User: The target is a DUF4124 domain-containing protein from Pseudomonas.

Target sequence: MRHWWLLLILLPLLATAEIYRWTDAKGTLHYGERPPAGAQKVDVRPQVIERDAATQAREERTERFFGARREEQAKTAVEAQQKQSSRNERCRALRSNLGTLNSGRKLYYRDDKGERVFYSDEQLSTARRKIDARLAADCA

Starting nanobody, numbered sequentially: EVQLVESGGGLVQTGDSLRLSCAASGSVYGIIMHAWFRQAPGKQRELVARVVLGVLENYADFAKVRFTISRDTAKQTVYLQMSSLRPEDTAVYYCAVLLGGRMYWGQGTQVTVSS

Backbone model:
Amino acid sequence: MRHWWLLLILLPLLATAEIYRWTDAKGTLHYGERPPAGAQKVDVRPQVIERDAATQAREERTERFFGARREEQAKTAVEAQQKQSSRNERCRALRSNLGTLNSGRKLYYRDDKGERVFYSDEQLSTARRKIDARLAADCA
Amino acid sequence: EVQLVESGGGLVQTGDSLRLSCAASGSVYGIIMHAWFRQAPGKQRELVARVVLGVLENYADFAKVRFTISRDTAKQTVYLQMSSLRPEDTAVYYCAVLLGGRMYWGQGTQVTVSS
């Protein structure tokens, strides 16, 4: 709720004030928003004020510095997100593979003759330990 | 669907070493097996090495001592390190994966070992 006041401050009343011109009894020319009767309305347009070269150069250097910093920070954030996503995928695959090993199903491959060759209990136990170690190292 | 791209083949001399790479792209979650096969001219395609569930490795007899299958899961890449190459190792080497009950194959990379 406190931040809404900051937004309202950023919507300035600078828009559209009408300015009148008049001359007082001493012949002095005045400009204002609340004129006496008969005052002439003045068409006020924003003017482009040409800045000196030193001011422009300073502003350009500042913009380049902060622009380069923002770009570098954005690149670093993208790289970090990609690494996290890749890590999550690897860890999900490791947990899926562990589930397959813990399912109680026998695993086999087919040899050159097309015959089933089953992995031994020792081979499966070793595989399980390897997956557990990788999970502990990379997915804690 | 998964796509496989092999690289690292070439012409080498007897006794040289060579490392083949297989980069996988696309939907790689659920791959049960990564494997290397080879096919020499006039011969049937034969298994060189496989890894099942990332941990259960098997090698053909000719490969048990001289070849090593490995993986870099961060890069989704499978390697075949070949050492002490012989002229009879001359073949097209194929990367393969088993995903969703189907075998997917790479295009193959030629390995030629001169005497």

Expert: All structures and shifts in binding here are computed predictions, and none is confirmed by measurement.

User: The first step changes the binder's CDR2 with R50Q and L53Q. R50 rests against target Y109, while L53 touches target N97, T100 and L101 and hydrogen-bonds to N97 through its backbone. What happens?

Expert: The variant is predicted to bind much more weakly, and it cannot be placed reliably. Polar glutamine may suit the surface around target L101 poorly, though either change could be responsible. The starting design remains the incumbent.

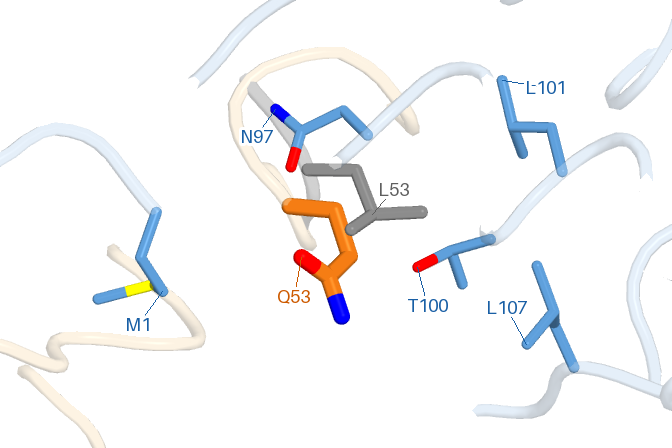
L53Q is shown near target N97, T100 and L101, with the old side chain gray, the new one orange and target residues blue. Only one of the repeated predictions is pictured each time, with dashes for its possible hydrogen bonds; the text goes by what most predictions agree on, which may be fewer bonds.

User: What about V52I alone? This CDR2 valine only grazes target Y119.

Expert: The predicted effect is negative, so the change is dropped. With no dependable model of the complex, the cause is unclear.

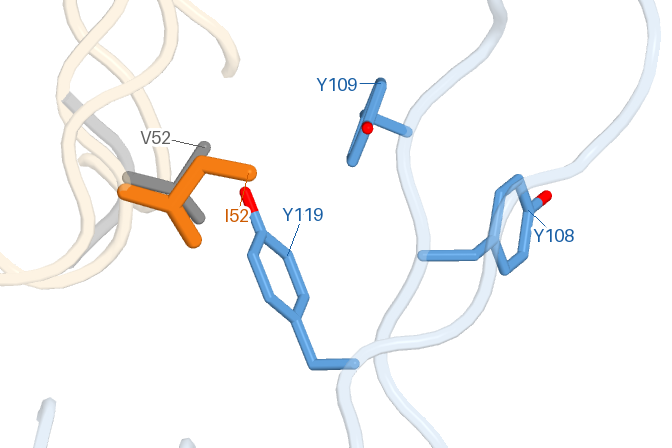
V52I is shown with target Y108, Y109 and Y119.

User: Next come L53F, at the leucine touching target N97, T100 and L101, and L98S, at a CDR3 residue with no consistent contact.

Expert: The pair is predicted to boost binding and enters the incumbent. The binder shifts, and F53 keeps the backbone bond while lying against target N97, L101, L107, Y119, L124 and A127. S98 just brushes target Y108 and Y109. The ring plausibly fills a hydrophobic pocket, though its contribution is not isolated.

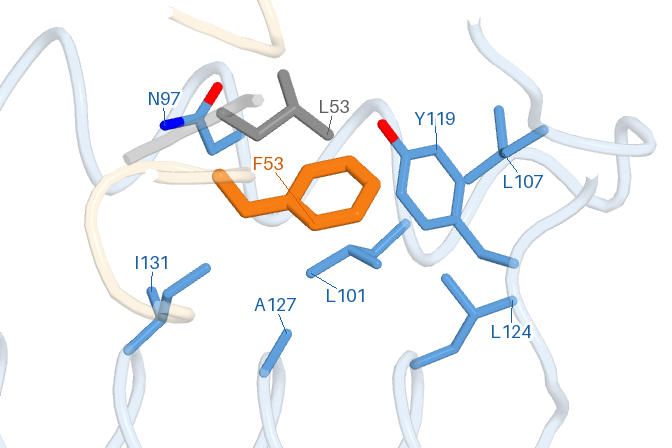
L53F is shown among target N97, L101, L107, Y119, L124 and A127.

User: And I32T in CDR1? The isoleucine lightly touches target N97, T100, Y108 and Y119.

Expert: This is predicted to be strongly beneficial, and it is kept. T32 skims only target N97 and T100. The contacts do not explain the gain, but a smaller, more polar residue may sit more comfortably there.

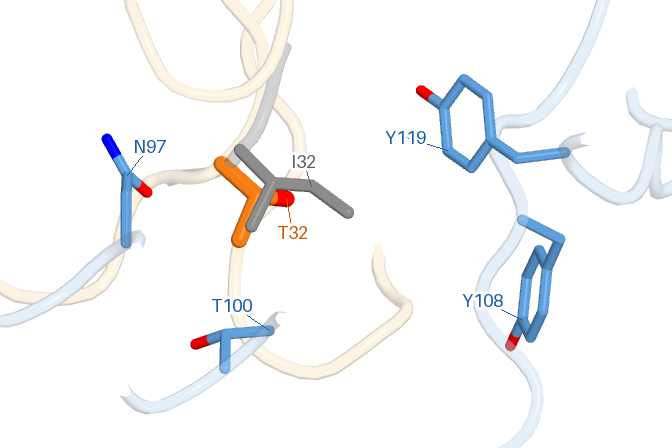
I32T is shown with target N97, T100, Y108 and Y119.

User: Now Y29R and L56Y. In CDR1, Y29 leans on target R92 and hydrogen-bonds to it. In CDR2, L56 meets target Q123, T126 and A127.

Expert: Together they are predicted to diminish binding sharply, and both are discarded. R29 puts positive charge beside target R92, and Y56 retains only Q123. Repulsion and a poorly fitting ring could both contribute.

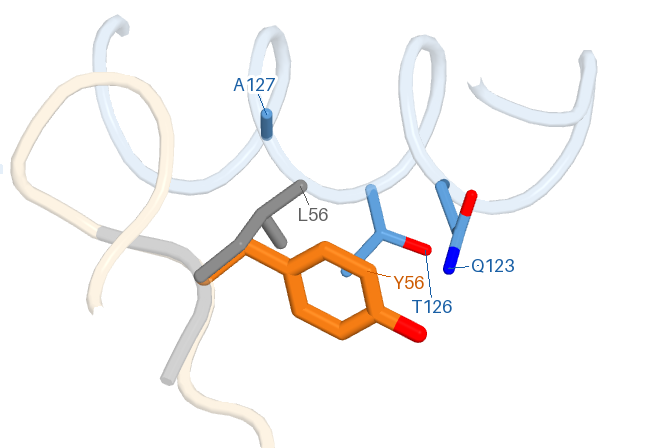
L56Y is shown beside target Q123, T126 and A127.

User: How about R50V with F53N? R50 contacts target Y109, and F53 occupies the pocket around target L101 and L124.

Expert: The predicted effect is strongly negative, so the incumbent stands. No trustworthy pose emerges. Small, polar asparagine would probably leave the pocket underfilled.

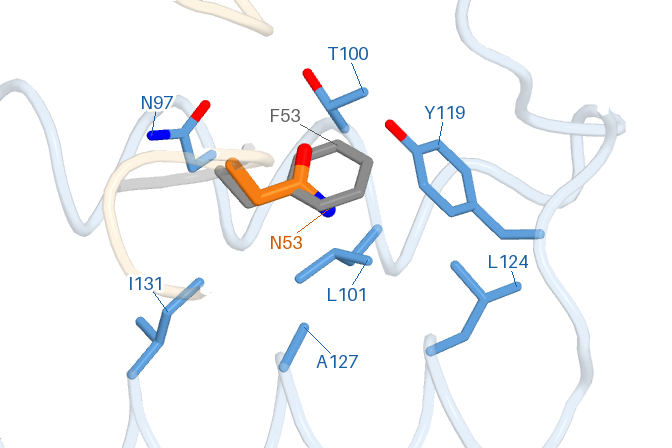
F53N is overlaid on the earlier design's pose, near target L101, Y119 and L124.

User: Suppose the same residues, against target Y109 and in the pocket, undergo R50I and F53W instead.

Expert: That is predicted to be highly damaging and is rejected. The binder's placement is again uncertain. Tryptophan may be too bulky, though R50I clouds that reading.

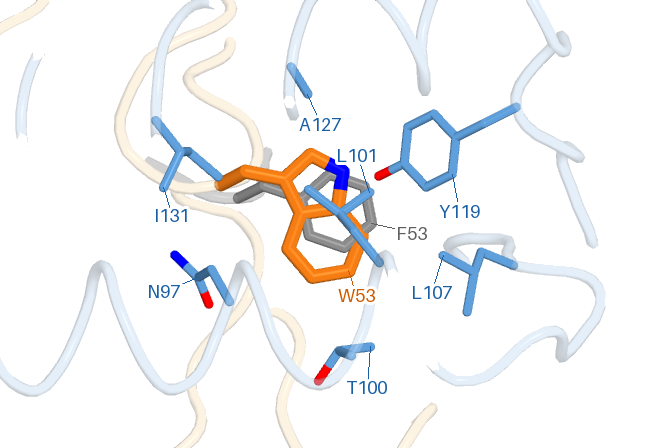
F53W is shown among target N97, L101, L107 and Y119.

User: What of I31L and F53Y? I31 in CDR1 grazes target N97, next to the pocket holding F53.

Expert: This version is predicted to bind far more weakly and is set aside. It has no reliable pose. Burying tyrosine's hydroxyl could be costly, or leucine could disturb CDR1.

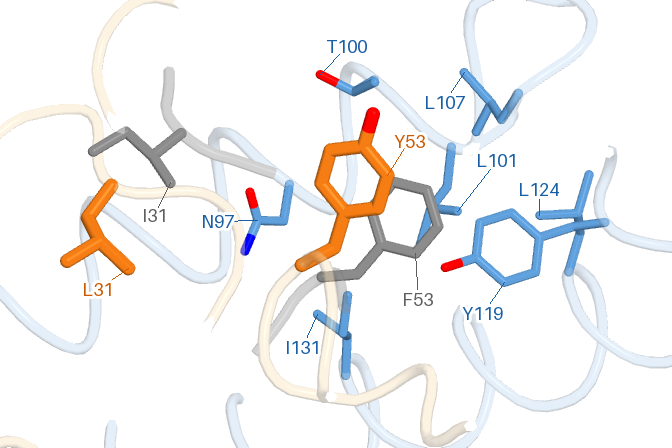
F53Y and I31L are shown with target N97, L101, Y119 and L124.

User: The next step combines Y29A and R50V, at the residues touching target R92 and Y109, respectively.

Expert: The combination is predicted to be severely deleterious, leaving the incumbent in place. Neither new residue holds a lasting contact, so losing both supports may be the cause.

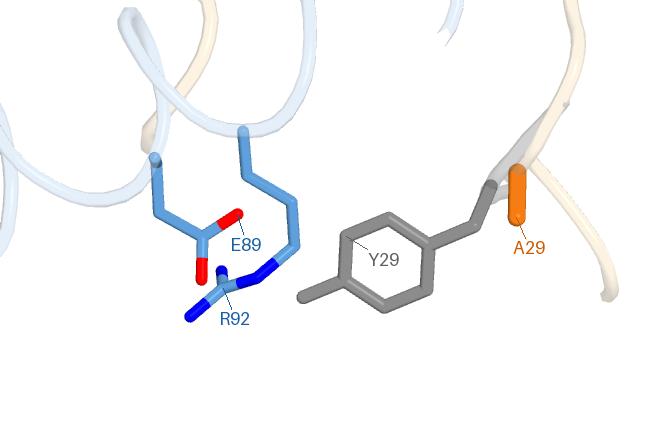
Y29A is shown near target E89 and R92.

User: And R50S with V52I? R50 lies against target Y109, and V52 now sits against target Y119.

Expert: The pair is predicted to be advantageous and is carried forward. S50 has no stable contact, but I52 reaches target Q123 as well as Y119. Binder framework residues R45 and W105 gain contact with target D112, while binder Y29 loses its hydrogen bond. The contrast with the earlier V52I suggests that isoleucine depends on its surroundings, perhaps the smaller residue 50 or the shifted pose.

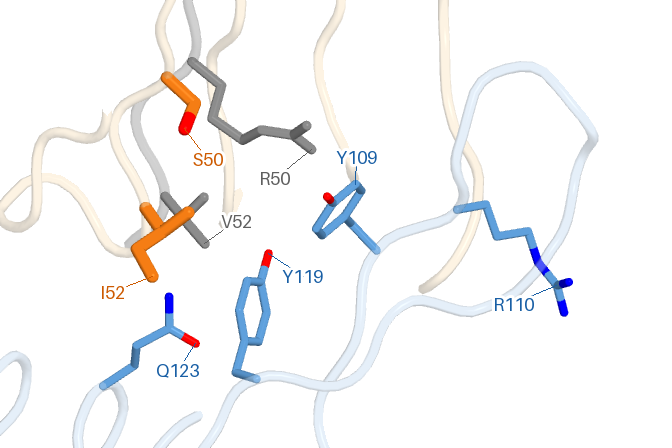
V52I and R50S are shown with target Y109, R110, Y119 and Q123.

User: What does L56F do alone? The leucine currently touches target Q123.

Expert: It is predicted to diminish binding greatly and is not kept. F56 meets target Q123 and T126, so lost contact is not the explanation. As with tyrosine, a rigid ring may fit badly along this helix.

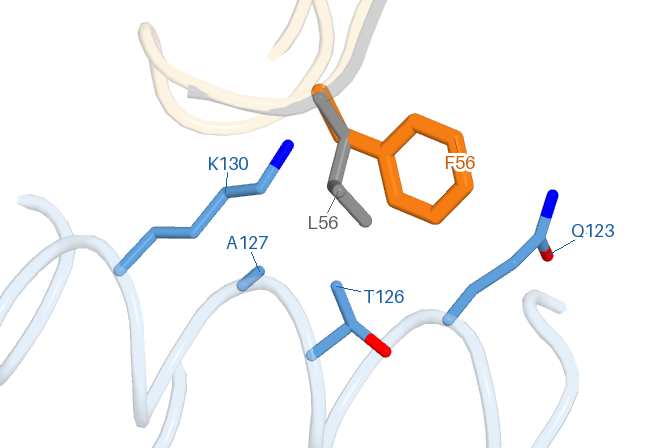
L56F is shown beside target Q123, T126, A127 and K130.

User: Next are M33I in CDR1 and M103Y in CDR3. M33 rests on target Y109, and M103 brushes target Y109 and R110.

Expert: The predicted effect is heavily negative, and both methionines stay. I33 still touches target Y109 and Y103 lies against target R110, but binder G101 loses its backbone bond to R110. Binder R45 and I52 also lose target D112 and Q123, respectively. Stiffer side chains may accommodate this strand less well.

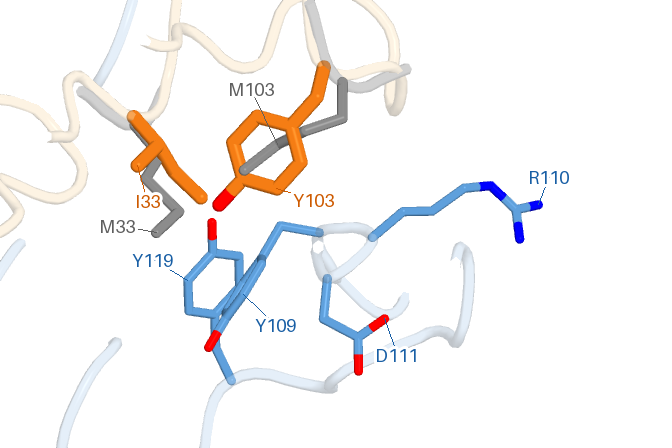
M33I and M103Y are shown with target Y109, R110 and D111.

User: What about the reversions T32I and F53L? T32 skims target N97 and T100, and F53 fills the pocket.

Expert: The result is predicted to bind much more weakly, so neither is adopted. I32 grazes target L107. L53 keeps target N97 and L101 but gives up L107, Y119, L124 and A127, which supports the idea that the ring's reach matters.

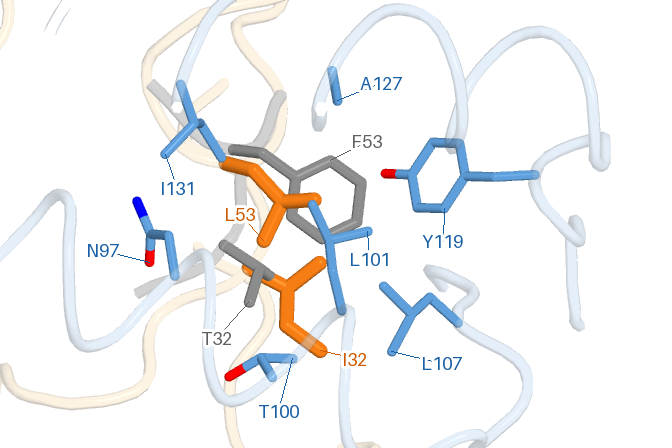
F53L and T32I are shown with target N97, L101, L107 and Y119.

User: Now Y29V and L99K. Y29 leans on target R92, and L99 in CDR3 has no regular contact.

Expert: This variant is predicted to bind more tightly and becomes the incumbent. V29 touches target R92 and A93, while binder S27 and the V28 backbone gain hydrogen bonds to target E89. Valine may let CDR1 settle closer to the helix, though K99 could help even without a steady contact.

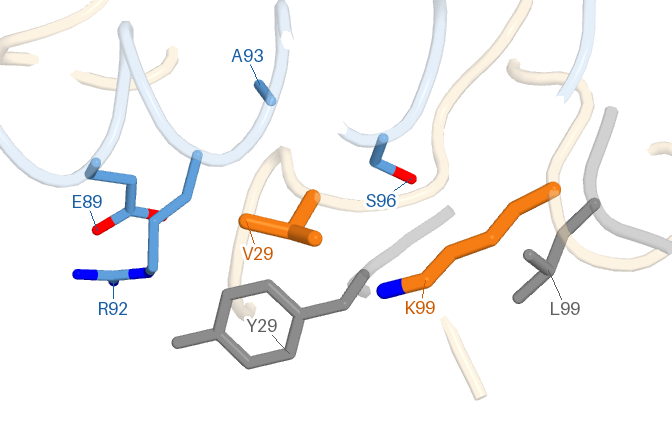
Y29V and L99K are shown with target E89, R92, A93 and S96.

User: And I52V, where the isoleucine sits against target Y119?

Expert: It is predicted to be deleterious, so I52 stays. Valine still touches target Y119, perhaps less snugly. This single change supports a role for isoleucine in the present background.

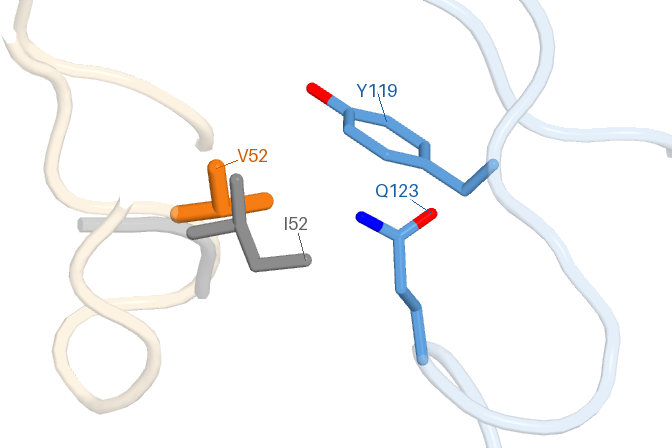
I52V is shown with target Y119 and Q123.

User: How do V29I and L56D fare? V29 contacts target R92 and A93, and L56 now meets target Q123, T126 and K130.

Expert: The pair is predicted to be roughly neutral, and the incumbent holds. I29 keeps the same partners, while D56 touches target A127 and forms a salt bridge with K130. Binder V28 loses its backbone bond to target E89, so gains and losses may cancel.

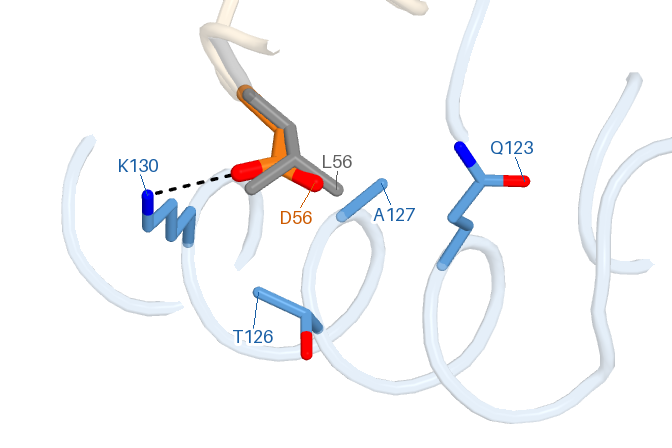
L56D is shown beside target Q123, T126, A127 and K130.

User: What about V29F with S98L? V29 rests on target R92 and A93, and S98 lightly touches target Y109.

Expert: They are predicted to be very damaging and are dropped. F29 meets target R92 and S96, and L98 lies against target Y109, but binder S27 and V28 lose target E89. The ring may push CDR1 away, though S98L could share the blame.

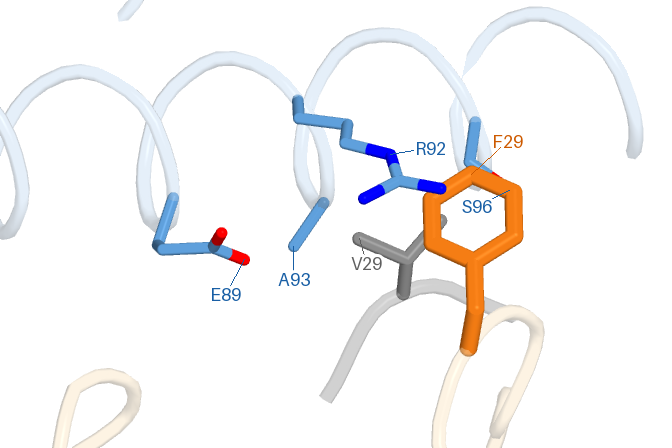
V29F is shown near target E89, R92, A93 and S96.

User: Which design is best overall?

Expert: The design carrying Y29V, I32T, R50S, V52I, L53F, L98S and L99K is predicted to bind far more tightly than the start, with a confidently modelled interface.

Final sequence: EVQLVESGGGLVQTGDSLRLSCAASGSVVGITMHAWFRQAPGKQRELVASVIFGVLENYADFAKVRFTISRDTAKQTVYLQMSSLRPEDTAVYYCAVSKGGRMYWGQGTQVTVSS

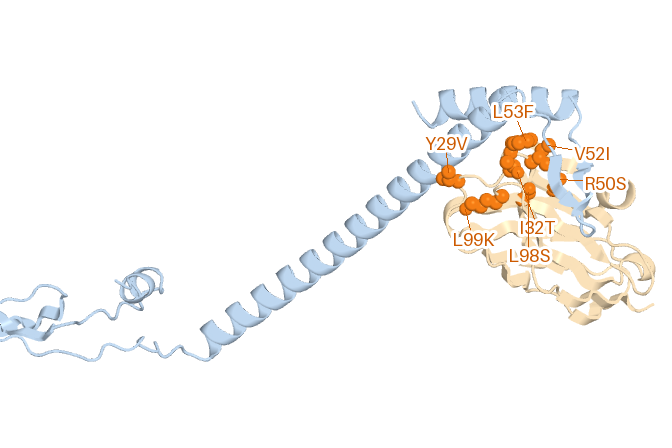
The final complex is shown with the target pale blue, the binder pale orange and changed side chains as orange spheres.

User: What does this target want from a binder?

Expert: The predictions favor phenylalanine at binder position 53, bonded through its backbone to target N97 and nestled among target L101, L107, Y119, L124 and A127. Beside it, they favor I52 against target Y119, in a background with S50. V55, never varied, covers target A127, K130, I131 and R134.

In CDR1, they favor threonine at 32 and a compact aliphatic residue at 29, with binder S27 and V28 bonded to target E89. Binder M33 and M103 meet target Y109 and R110, and binder R45 and W105 reach target D112. Position 56 suits leucine, with aspartate a possible alternative near target K130.

The predictions argue against aromatic rings at 56, positive charge at 29 beside target R92, and smaller, larger or more polar replacements for F53. Most of these warnings rest on paired changes, so the individual causes remain inferences.